# Side-chain changes in a minibinder against a mycobacterial serine/threonine protein kinase

The binder covered one face of a long helix in a Mycobacterium serine/threonine protein kinase, together with the loops at either end and the edge of a nearby strand. Nothing was measured in a binding experiment: all structures and outcomes below were computed.

Target sequence: MDTVFGRYQLIEVIGEGAMGKVYRARDTKMRREVAVKVLAPELATEPGYRERFRREAYGVAQLNEPHVIPIHEADEIDGQLYLVMPVVDGTDVQALLNRDGHLTPELTVTIVEQVAVALDAAHEQGLVHRDVKPSNLLITDDEFVYLIDFGIARGEAARN

Starting binder, 72 residues: MRRYRRNIREILKEMRFPKKRYDDEDLDEKGKKLAEAMFKLLNDPDDEEIIEEKFEAYEEYEEVVEELEEEQ

A model of the two together, with the target as the first chain:
């Protein structure tokens, strides 16, 4: 048995950065595998951050765009903010870059066109993502692209 | 409502890529520059300098492809 986080059993870290950790996890209520991103606890201490986090998570959840990773849940447990999303069977584009040294122009066009669709949908809802980069993109074996971490830390409200 | 997608598609639609795979260092370097420019467009699709950078990178890439195809 793995670390318990609310109803989620955290199985292994599948991503890590300054913003927090992403775990592969089991949702014991829905009995399915999910990805859980647990944000760094120091972010929750910044004034207004919790409210921005919730507003942005709700915005992304309402987006309903296939190229934006859906959010199943956004909440807080013991002062730690977290997001729940589907596990995507694929890899981030930065990992492809590290493995292969570069992306082919053909694959880059395929990726860029899909991300443009995601950005259009987000902008229609007032969400802005100003840091689109390979580490924020997941790609499946059939070259379907998801934009991740969209809007959560860098929402439109922070720029109004 | 389709501003990013429309702009990006218009910028990218004239590119052609070879069916044959080449194992060539110069082609890889030109391809890398082209890919980097295309990612820059995602963050600023209306920036004329970045658009120009992408077209220049594509021209250099295409020149190398033409040289390699003539060797075949």
């Amino acid at each position: 048995m793995d670390t318990v986080f609310g109803r989620y059993q955290l199985i292994e870290v599948i991503g890590e950065g300054a913003m927090g950790k992403v775990y592969r996890a089991r949702d014991t209520k829905m009995r399915r595998e999910v990805a859980v991103k647990v944000l760094a606890p120091e972010l929750a201490t910044e004034p207004g951050y919790r409210e921005r986090f919730r507003r942005e998570a709700y915005g992304v959840a309402q987006l309903n765009e296939p190229h934006v990773i859906p959010i199943h849940e956004a909440d807080e447990i013991d002062g730690q903010l977290y997001l729940v999303m589907p596990v995507v069977d694929g890899t981030d584009v930065q990992a492809l870059l590290n493995r292969d040294g570069h992306l082919t122009p053909e694959l880059t066009v395929t990726i860029v066109e899909q991300v443009a669709v995601a950005l259009d949908a987000a902008h229609e809802q007032g969400l802005v993502h100003r840091d689109v980069k390979p580490s924020n993109l997941l790609i499946t074996d059939d070259e379907f692209v998801y934009l991740i971490d969209f809007g959560i830390a860098r929402g439109e409200a922070a720029r109004n | 409502m389709r501003r990013y997608r429309r702009n990006i598609r218009e910028i990218l639609k004239e590119m052609r890529f070879p069916k044959k795979r080449y194992d060539d260092e110069d082609l890889d370097e030109k391809g890398k520059k082209l890919a980097e420019a295309m990612f820059k467009l995602l963050n600023d699709p209306d920036d004329e300098e970045i658009i120009e950078e992408k077209f220049e990178a594509y021209e250099e890439y295409e020149e190398v492809v033409e040289e390699l195809e003539e060797e075949q």

The target helix ran from Pro105 to Glu124. In the starting model, the binder's N-terminal loop lay near target Asp120, its first helix against Val109, Val112 and Ala116, and its second helix along a path from His102 past Thr108 to Val132. Binder Phe17, in a loop, and Tyr61, in the third helix, both touched target Pro105.

Each variant was made from, and compared with, the best design so far. All mutations were in the binder, and every residue numbered above 72 belongs to the target.

## 1. Ile8 to Val and Phe39 to Met

With Ile8 changed to Val and Phe39 to Met, the binder was predicted to hold the target more tightly. Val8, in the first helix, kept the contact with target Ala116. In the second helix, Phe39 had rested against Leu103, Thr108, Ile111 and Leu137, whereas Met39 touched Thr108 and Pro134, and binder Ala35 now reached Leu103. A flexible chain may have fitted this largely nonpolar patch more easily than a rigid ring, although the pair did not separate the two effects. Both mutations were carried forward.

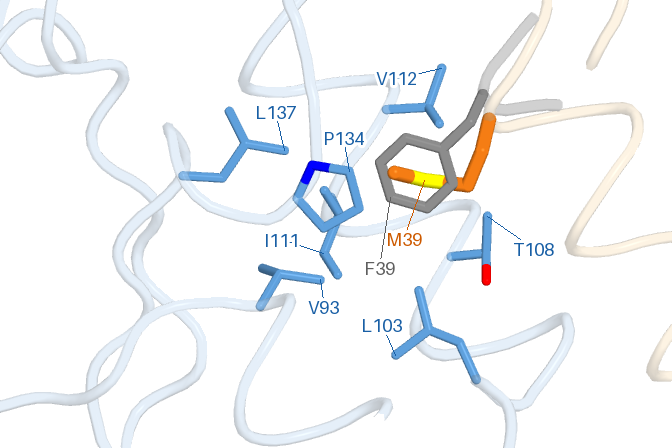
Phe39 to Met near target Leu103, Thr108, Ile111, Pro134 and Leu137, with the old side chain in gray, the new one in orange and target residues in blue. In every panel, a dashed line is a polar contact in that particular model; a bond that most other predictions lack is treated as absent in the text.

## 2. Ala35 to Leu and Met39 to Gln

Changing Ala35 to Leu and Met39 to Gln made predicted binding far weaker. Ala35 had sat against target Leu103 and Thr108, and Met39 against Thr108 and Pro134. The variant could not be placed reliably on the target, so its contacts were unknown. Crowding at position 35 or a polar amide in nonpolar surroundings at 39 could each have been responsible. Neither was kept.

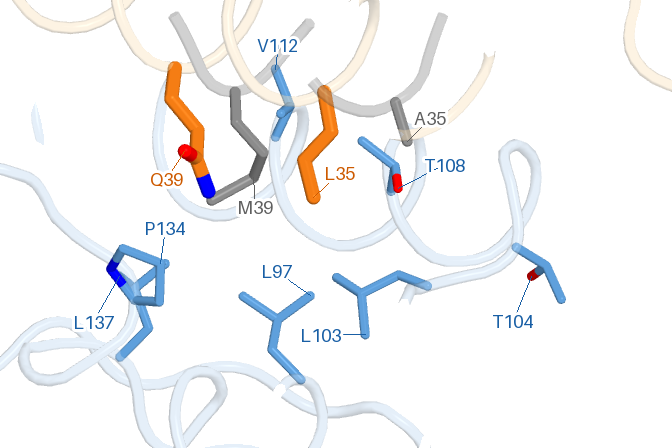
Ala35 to Leu and Met39 to Gln, with target Leu103, Thr108 and Pro134.

## 3. Arg3 to Ile and Ala35 to Arg

Together, Arg3 to Ile and Ala35 to Arg weakened the modelled association. Arg3, in the N-terminal loop, had only grazed target Asp120 and Glu124, while Ile3 formed a backbone hydrogen bond to Asp120. Arg35 retained Leu103 and Thr108 and extended to Leu97, but binder Leu34 lost Pro105 and Met39 lost Thr108. The long side chain may have displaced its helical neighbours, though the mutation at position 3 could also have contributed. Both were discarded.

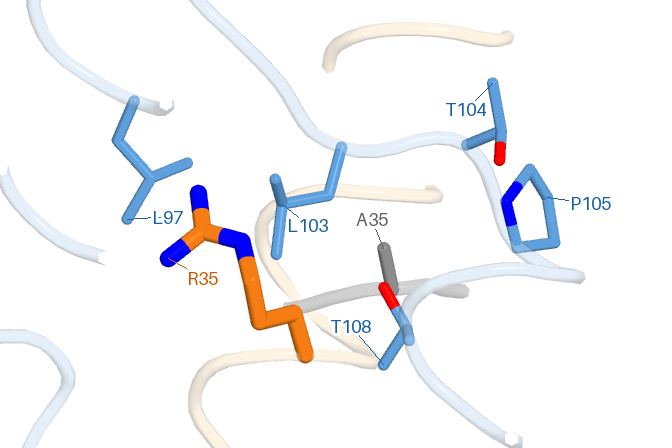
Ala35 to Arg beside target Leu97, Leu103, Pro105 and Thr108.

## 4. Asn43 to Glu

The Asn43 to Glu variant was expected to bind more weakly than the best design so far. Asn43, in the second helix, had lain against target Val132 and hydrogen-bonded to its backbone, whereas Glu43 made no persistent contact. An amide can donate a hydrogen bond and a carboxylate cannot, and the longer, charged side chain was probably also ill suited to nearby Asp131. Asn43 was retained.

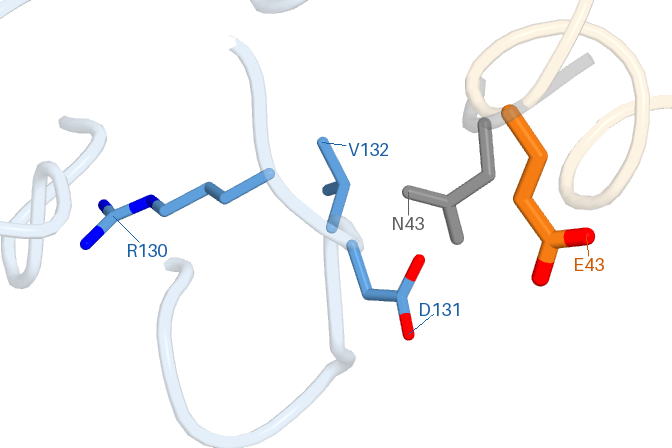
Asn43 to Glu next to target Arg130, Asp131 and Val132.

## 5. Arg6 to Lys and Phe17 to Met

Taken as a pair, Arg6 to Lys and Phe17 to Met appeared strongly to disfavor binding in the model. Position 6 had no lasting contact with either side chain. Phe17 had covered target Pro105, Glu106 and Val109, and Met17 gave up Glu106. Binder Met38 also lost Pro105 and Val109, and Val8 lost Ala116, despite gains for Arg3, Tyr4 and Leu12. The slender methionine may have supported the surrounding packing poorly, but it was not tested alone. Neither mutation was adopted.

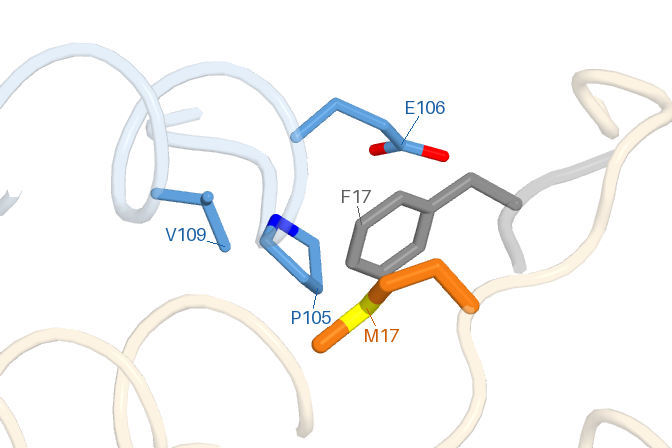
Phe17 to Met over target Pro105, Glu106 and Val109.

## 6. Arg5 to Gln and Leu42 to Phe

Between the best design so far and the variant with Arg5 to Gln and Leu42 to Phe, the former was by far the better predicted binder. Gln5, in the N-terminal loop, replaced a salt bridge to target Asp120 with a hydrogen bond and kept the backbone bond. Phe42, in the second helix, added Ala116 and Leu119 to leucine's partners, Val112, Val115 and Val132. At the other end of the interface, however, binder Phe17 lost Glu106, Leu34 lost Pro105 and Ala35 lost Leu103. The ring may have levered the binder out of position. The pair was set aside.

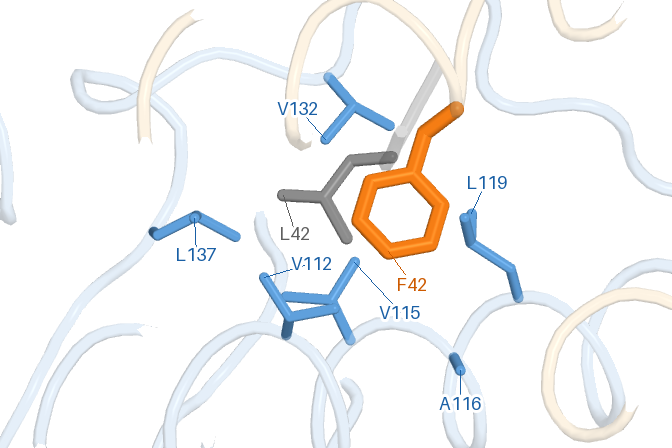
Leu42 to Phe among target Val112, Val115, Ala116, Leu119 and Val132.

## 7. Ala35 to Ser and Glu62 to Gln

Once Ala35 became Ser and Glu62 became Gln, the binder was computed to bind more tightly. Ser35 preserved alanine's contacts with target Leu103 and Thr108 and added hydrogen bonds to Thr108 and to the backbone of Leu103 and Thr104. Position 62, in the third helix, had no stable contact before or after. A small hydroxyl satisfying polar groups where the target helix began was the likelier explanation, although an effect of removing the charge at 62 was not excluded. Both were carried forward.

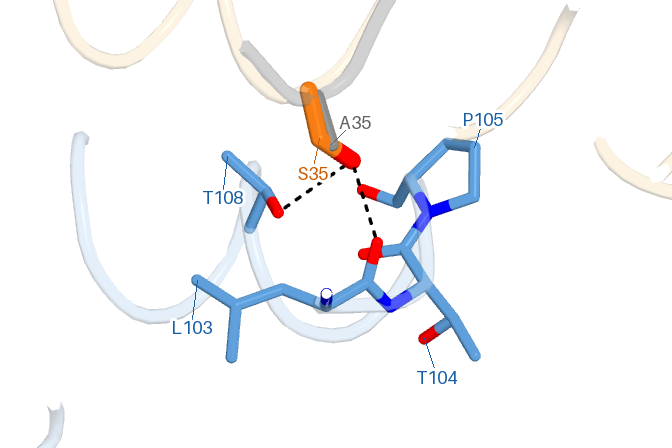
Ala35 to Ser beside target Leu103, Thr104 and Thr108.

## 8. Met38 to Phe

Met38 to Phe made binding much weaker in the prediction. Met38 had stretched from the second helix across target Pro105, Thr108 and Val109, and with Phe38 no trustworthy arrangement of the complex emerged. The site presumably accommodated a narrow, flexible chain but not a broad ring. Met38 stayed.

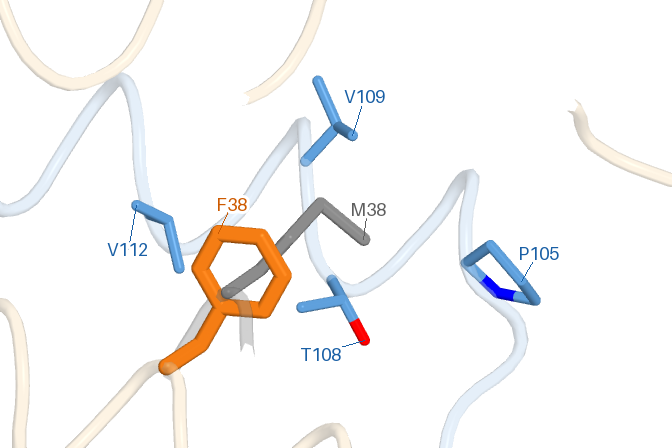
Met38 to Phe against target Pro105, Thr108 and Val109.

## 9. Met39 to Phe

Relative to the best design so far, returning Met39 to Phe weakened the predicted association. Met39 had been touching only target Thr108, and Phe39 recovered Leu103, Ile111 and Leu137 as well. Yet binder Leu12 lost Val112, Ser35 no longer packed against Leu103, and Leu42 lost Val132. The ring seemingly gained its contacts at its neighbours' expense. This single reversal supported a role for Met39 in the first variant's gain, and methionine was kept.

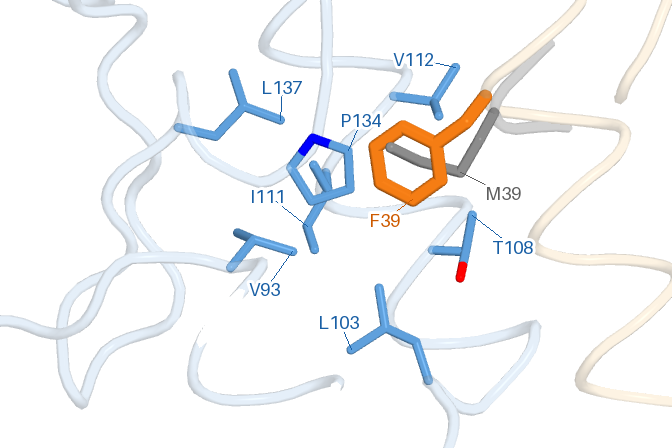
Met39 to Phe near target Leu103, Thr108, Ile111 and Leu137.

## 10. Leu12 to His and Tyr61 to Leu

The variant with Leu12 to His and Tyr61 to Leu was expected to show far weaker binding. Leu12, in the first helix, had touched target Val112, while His12 met Val109 instead. Tyr61 had rested on Pro105, which Leu61 scarcely reached, and binder Arg3 lost a salt bridge to Glu124. A polar ring among valines and the loss of an aromatic cover for proline were both plausible causes. Neither mutation was kept.

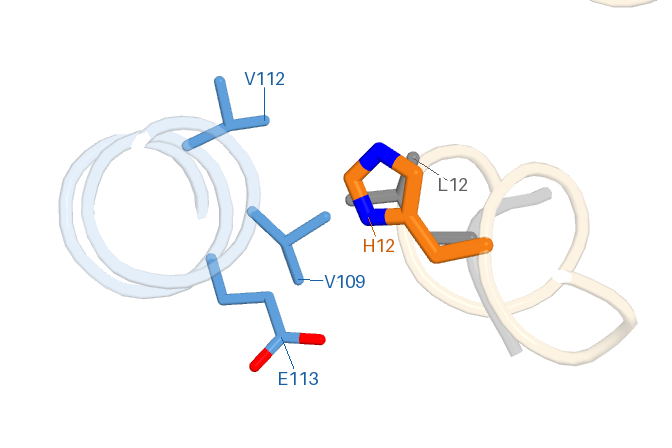
Leu12 to His near target Val109, Val112 and Glu113.

## 11. Phe17 to Leu and Leu34 to Phe

In combination, Phe17 to Leu and Leu34 to Phe appeared roughly neutral for modelled binding. Leu17 maintained the contacts with target Pro105, Glu106 and Val109, and Phe34, in the second helix, added Thr108 to Pro105. The N-terminal loop gained interactions with Asp120 but lost its salt bridge to Glu124, while binder Leu12 left Val112 and Ser35 lost its hydrogen bond to Leu103. These shifts may have balanced out. The best design so far was unchanged.

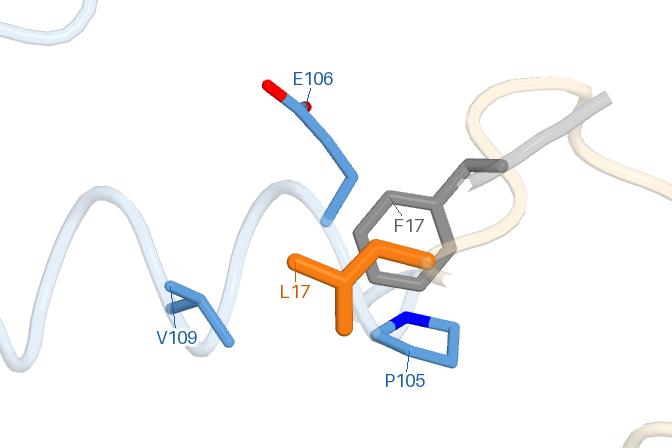
Phe17 to Leu over target Pro105, Glu106 and Val109.

## 12. Tyr4 to Thr and Phe17 to Leu

Neither the variant with Tyr4 to Thr and Phe17 to Leu nor the best design so far was clearly the better predicted binder. Tyr4, in the N-terminal loop, had touched target Ala116, Leu119 and His123 and made a backbone hydrogen bond to Asp120, but Thr4 held none of these. Leu17 kept Pro105 and Glu106 without Val109. The contacts did not explain why these losses cost so little. The mutations were not adopted.

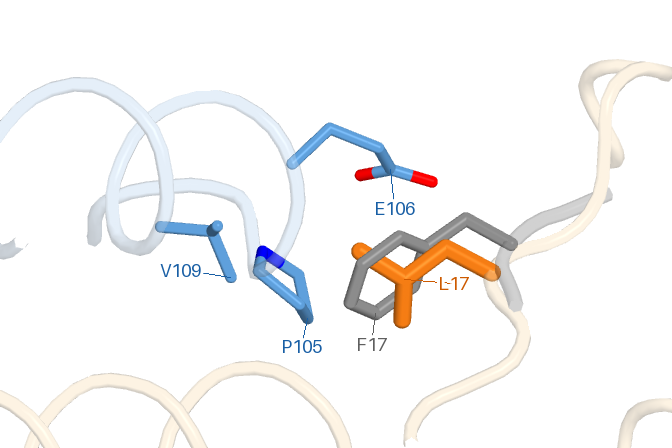
Phe17 to Leu, with target Pro105, Glu106 and Val109.

## 13. Lys32 to Glu and Leu42 to Tyr

With Lys32 changed to Glu and Leu42 to Tyr, the binder was predicted to bind far more loosely. Position 32, in the second helix, stayed against target His102 despite its reversed charge. Tyr42 added Leu119 to Val112, Val115 and Val132, while binder Ser35 lost its packing against Leu103. As with Phe42, this suggested that a ring was too bulky here, although neither aromatic residue was tested alone. Both mutations were dropped.

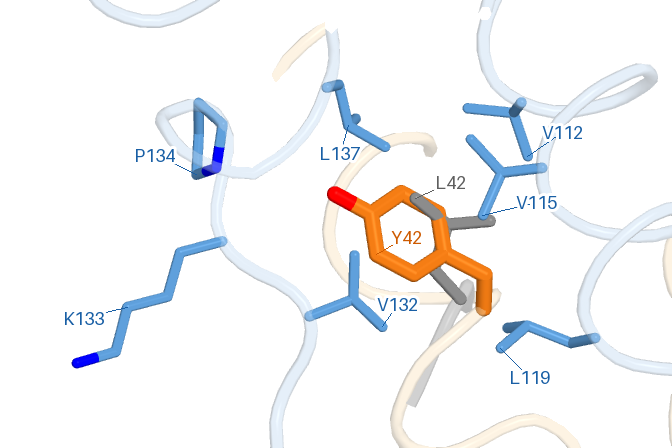
Leu42 to Tyr among target Val112, Val115, Leu119 and Val132.

## 14. Arg5 to Met

Arg5 to Met made computed binding stronger. Arg5 had lain on target Ala116 and Val117, with no steady salt bridge in this background. Met5 lay on Ala116, Leu119 and Asp120 and kept the backbone hydrogen bond to Asp120. The first helix also engaged more fully, with binder Arg9 reaching Val117 and Leu12 reaching Val109 and Glu113. An uncharged, unbranched chain probably suited the nonpolar surface around Leu119 and let the helix settle. Met5 was carried forward.

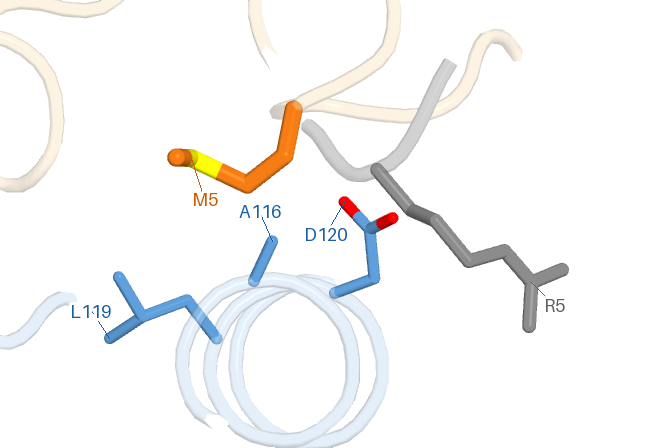
Arg5 to Met beside target Ala116, Leu119 and Asp120, with the old binder superimposed on the new pose.

## 15. Met5 to Leu and Phe55 to Asp

Met5 to Leu with Phe55 to Asp weakened the predicted association. Leu5 kept target Ala116 and the backbone hydrogen bond but no longer packed against Leu119 or Asp120. Binder Tyr4 picked up Leu119, and Leu12 lost Glu113. Position 55 made no sustained target contact, though a charge replacing a ring could have unsettled the third helix. Leucine's shorter reach was another possible cause. Neither was retained.

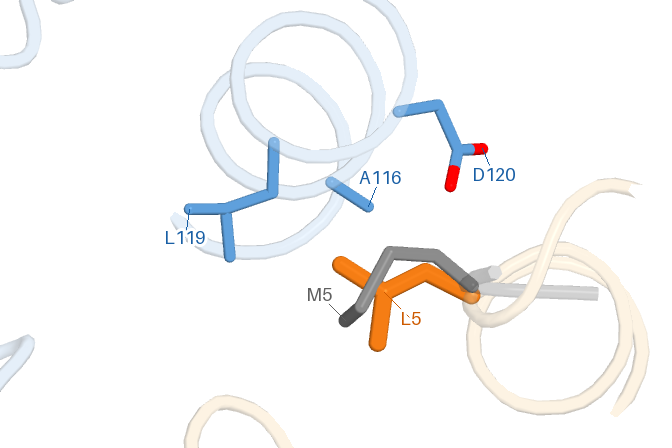
Met5 to Leu near target Ala116, Leu119 and Asp120.

## 16. Met5 to Leu and Asn43 to Glu

The variant combining Met5 to Leu and Asn43 to Glu was expected to bind more weakly. Leu5 touched target Ala116 and Val117 and again missed Leu119, while Glu43 again lost the hold on Val132. Binder Arg3 lost Asp120 and Glu124, and Arg9 lost Val117. Because Glu43 alone had already been unfavorable, the decline could not be assigned to Leu5. Both were discarded.

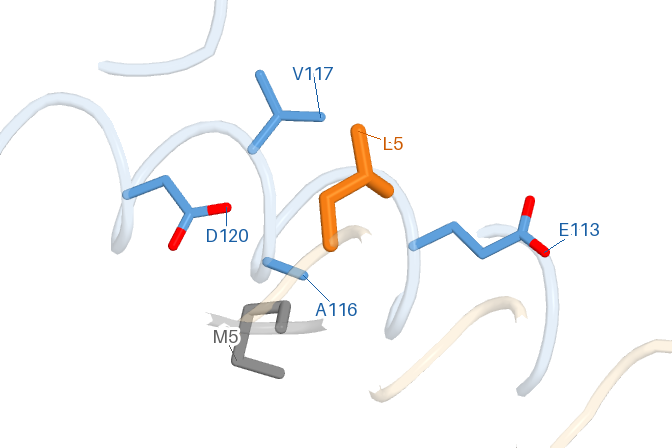
Met5 to Leu near target Ala116, Val117 and Asp120, with the old binder overlaid on the new pose.

## 17. Tyr4 to Phe and Lys33 to Arg

Taken together, Tyr4 to Phe and Lys33 to Arg appeared to leave predicted binding about the same. Phe4 kept target His123 and gained Leu119 but lacked the backbone hydrogen bond to Asp120, and binder Arg3 lost Asp120 and Glu124. Position 33, in the second helix, made no regular contact in either form. Like the Thr4 variant, this suggested a tolerant edge of the interface. The pair was not carried forward.

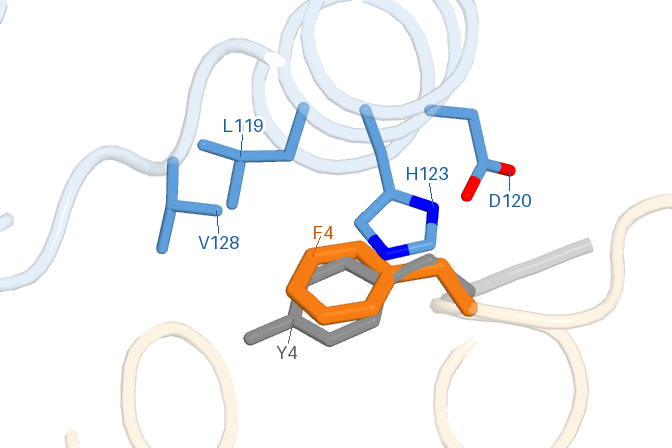
Tyr4 to Phe near target Leu119, Asp120 and His123.

## Final design and target preferences

The best design overall was variant 14, which differed from the start by Arg5 to Met, Ile8 to Val, Ala35 to Ser, Phe39 to Met and Glu62 to Gln. It was predicted to bind far better than the starting design, with a confidently modelled interface.

Final binder: MRRYMRNVREILKEMRFPKKRYDDEDLDEKGKKLSEAMMKLLNDPDDEEIIEEKFEAYEEYQEVVEELEEEQ

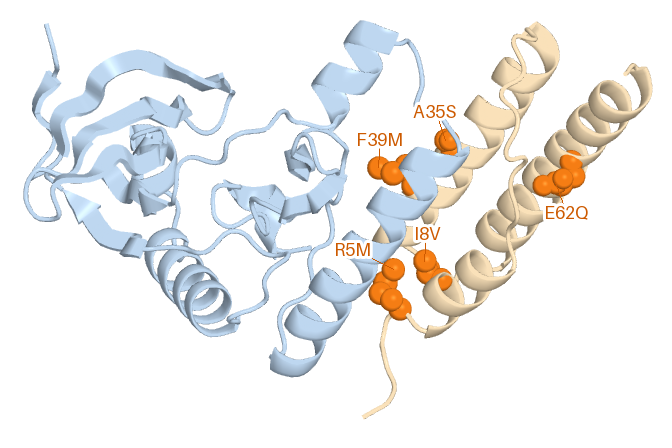
The final complex, with the target in pale blue, the binder in pale orange and the side chains that differ from the start as orange spheres.

The predictions favored flexible, nonpolar binder side chains along the target helix: Met5 at Ala116 and Leu119, Met38 across Pro105, Thr108 and Val109, and Met39 between Thr108 and Pro134. On evidence from paired mutations only, they also favored Leu12 and Leu42 against the target's valines, Tyr61 over Pro105, and Phe or Leu at position 17. The preferred polar residues were short ones able to bond to the target backbone, namely Asn43 at Val132 and probably Ser35 at Leu103 and Thr104. Target Asp120 took backbone hydrogen bonds from the N-terminal loop and a salt bridge from binder Arg9, while positions 4, 33 and 34 seemed tolerant of the changes tried.

The models argued against Phe at 38 or 39 and Glu at 43 and, less directly, against rings at 42 and large side chains at 35. Above all, they favored side chains that fitted without disturbing their neighbours over larger ones that simply touched more of the target.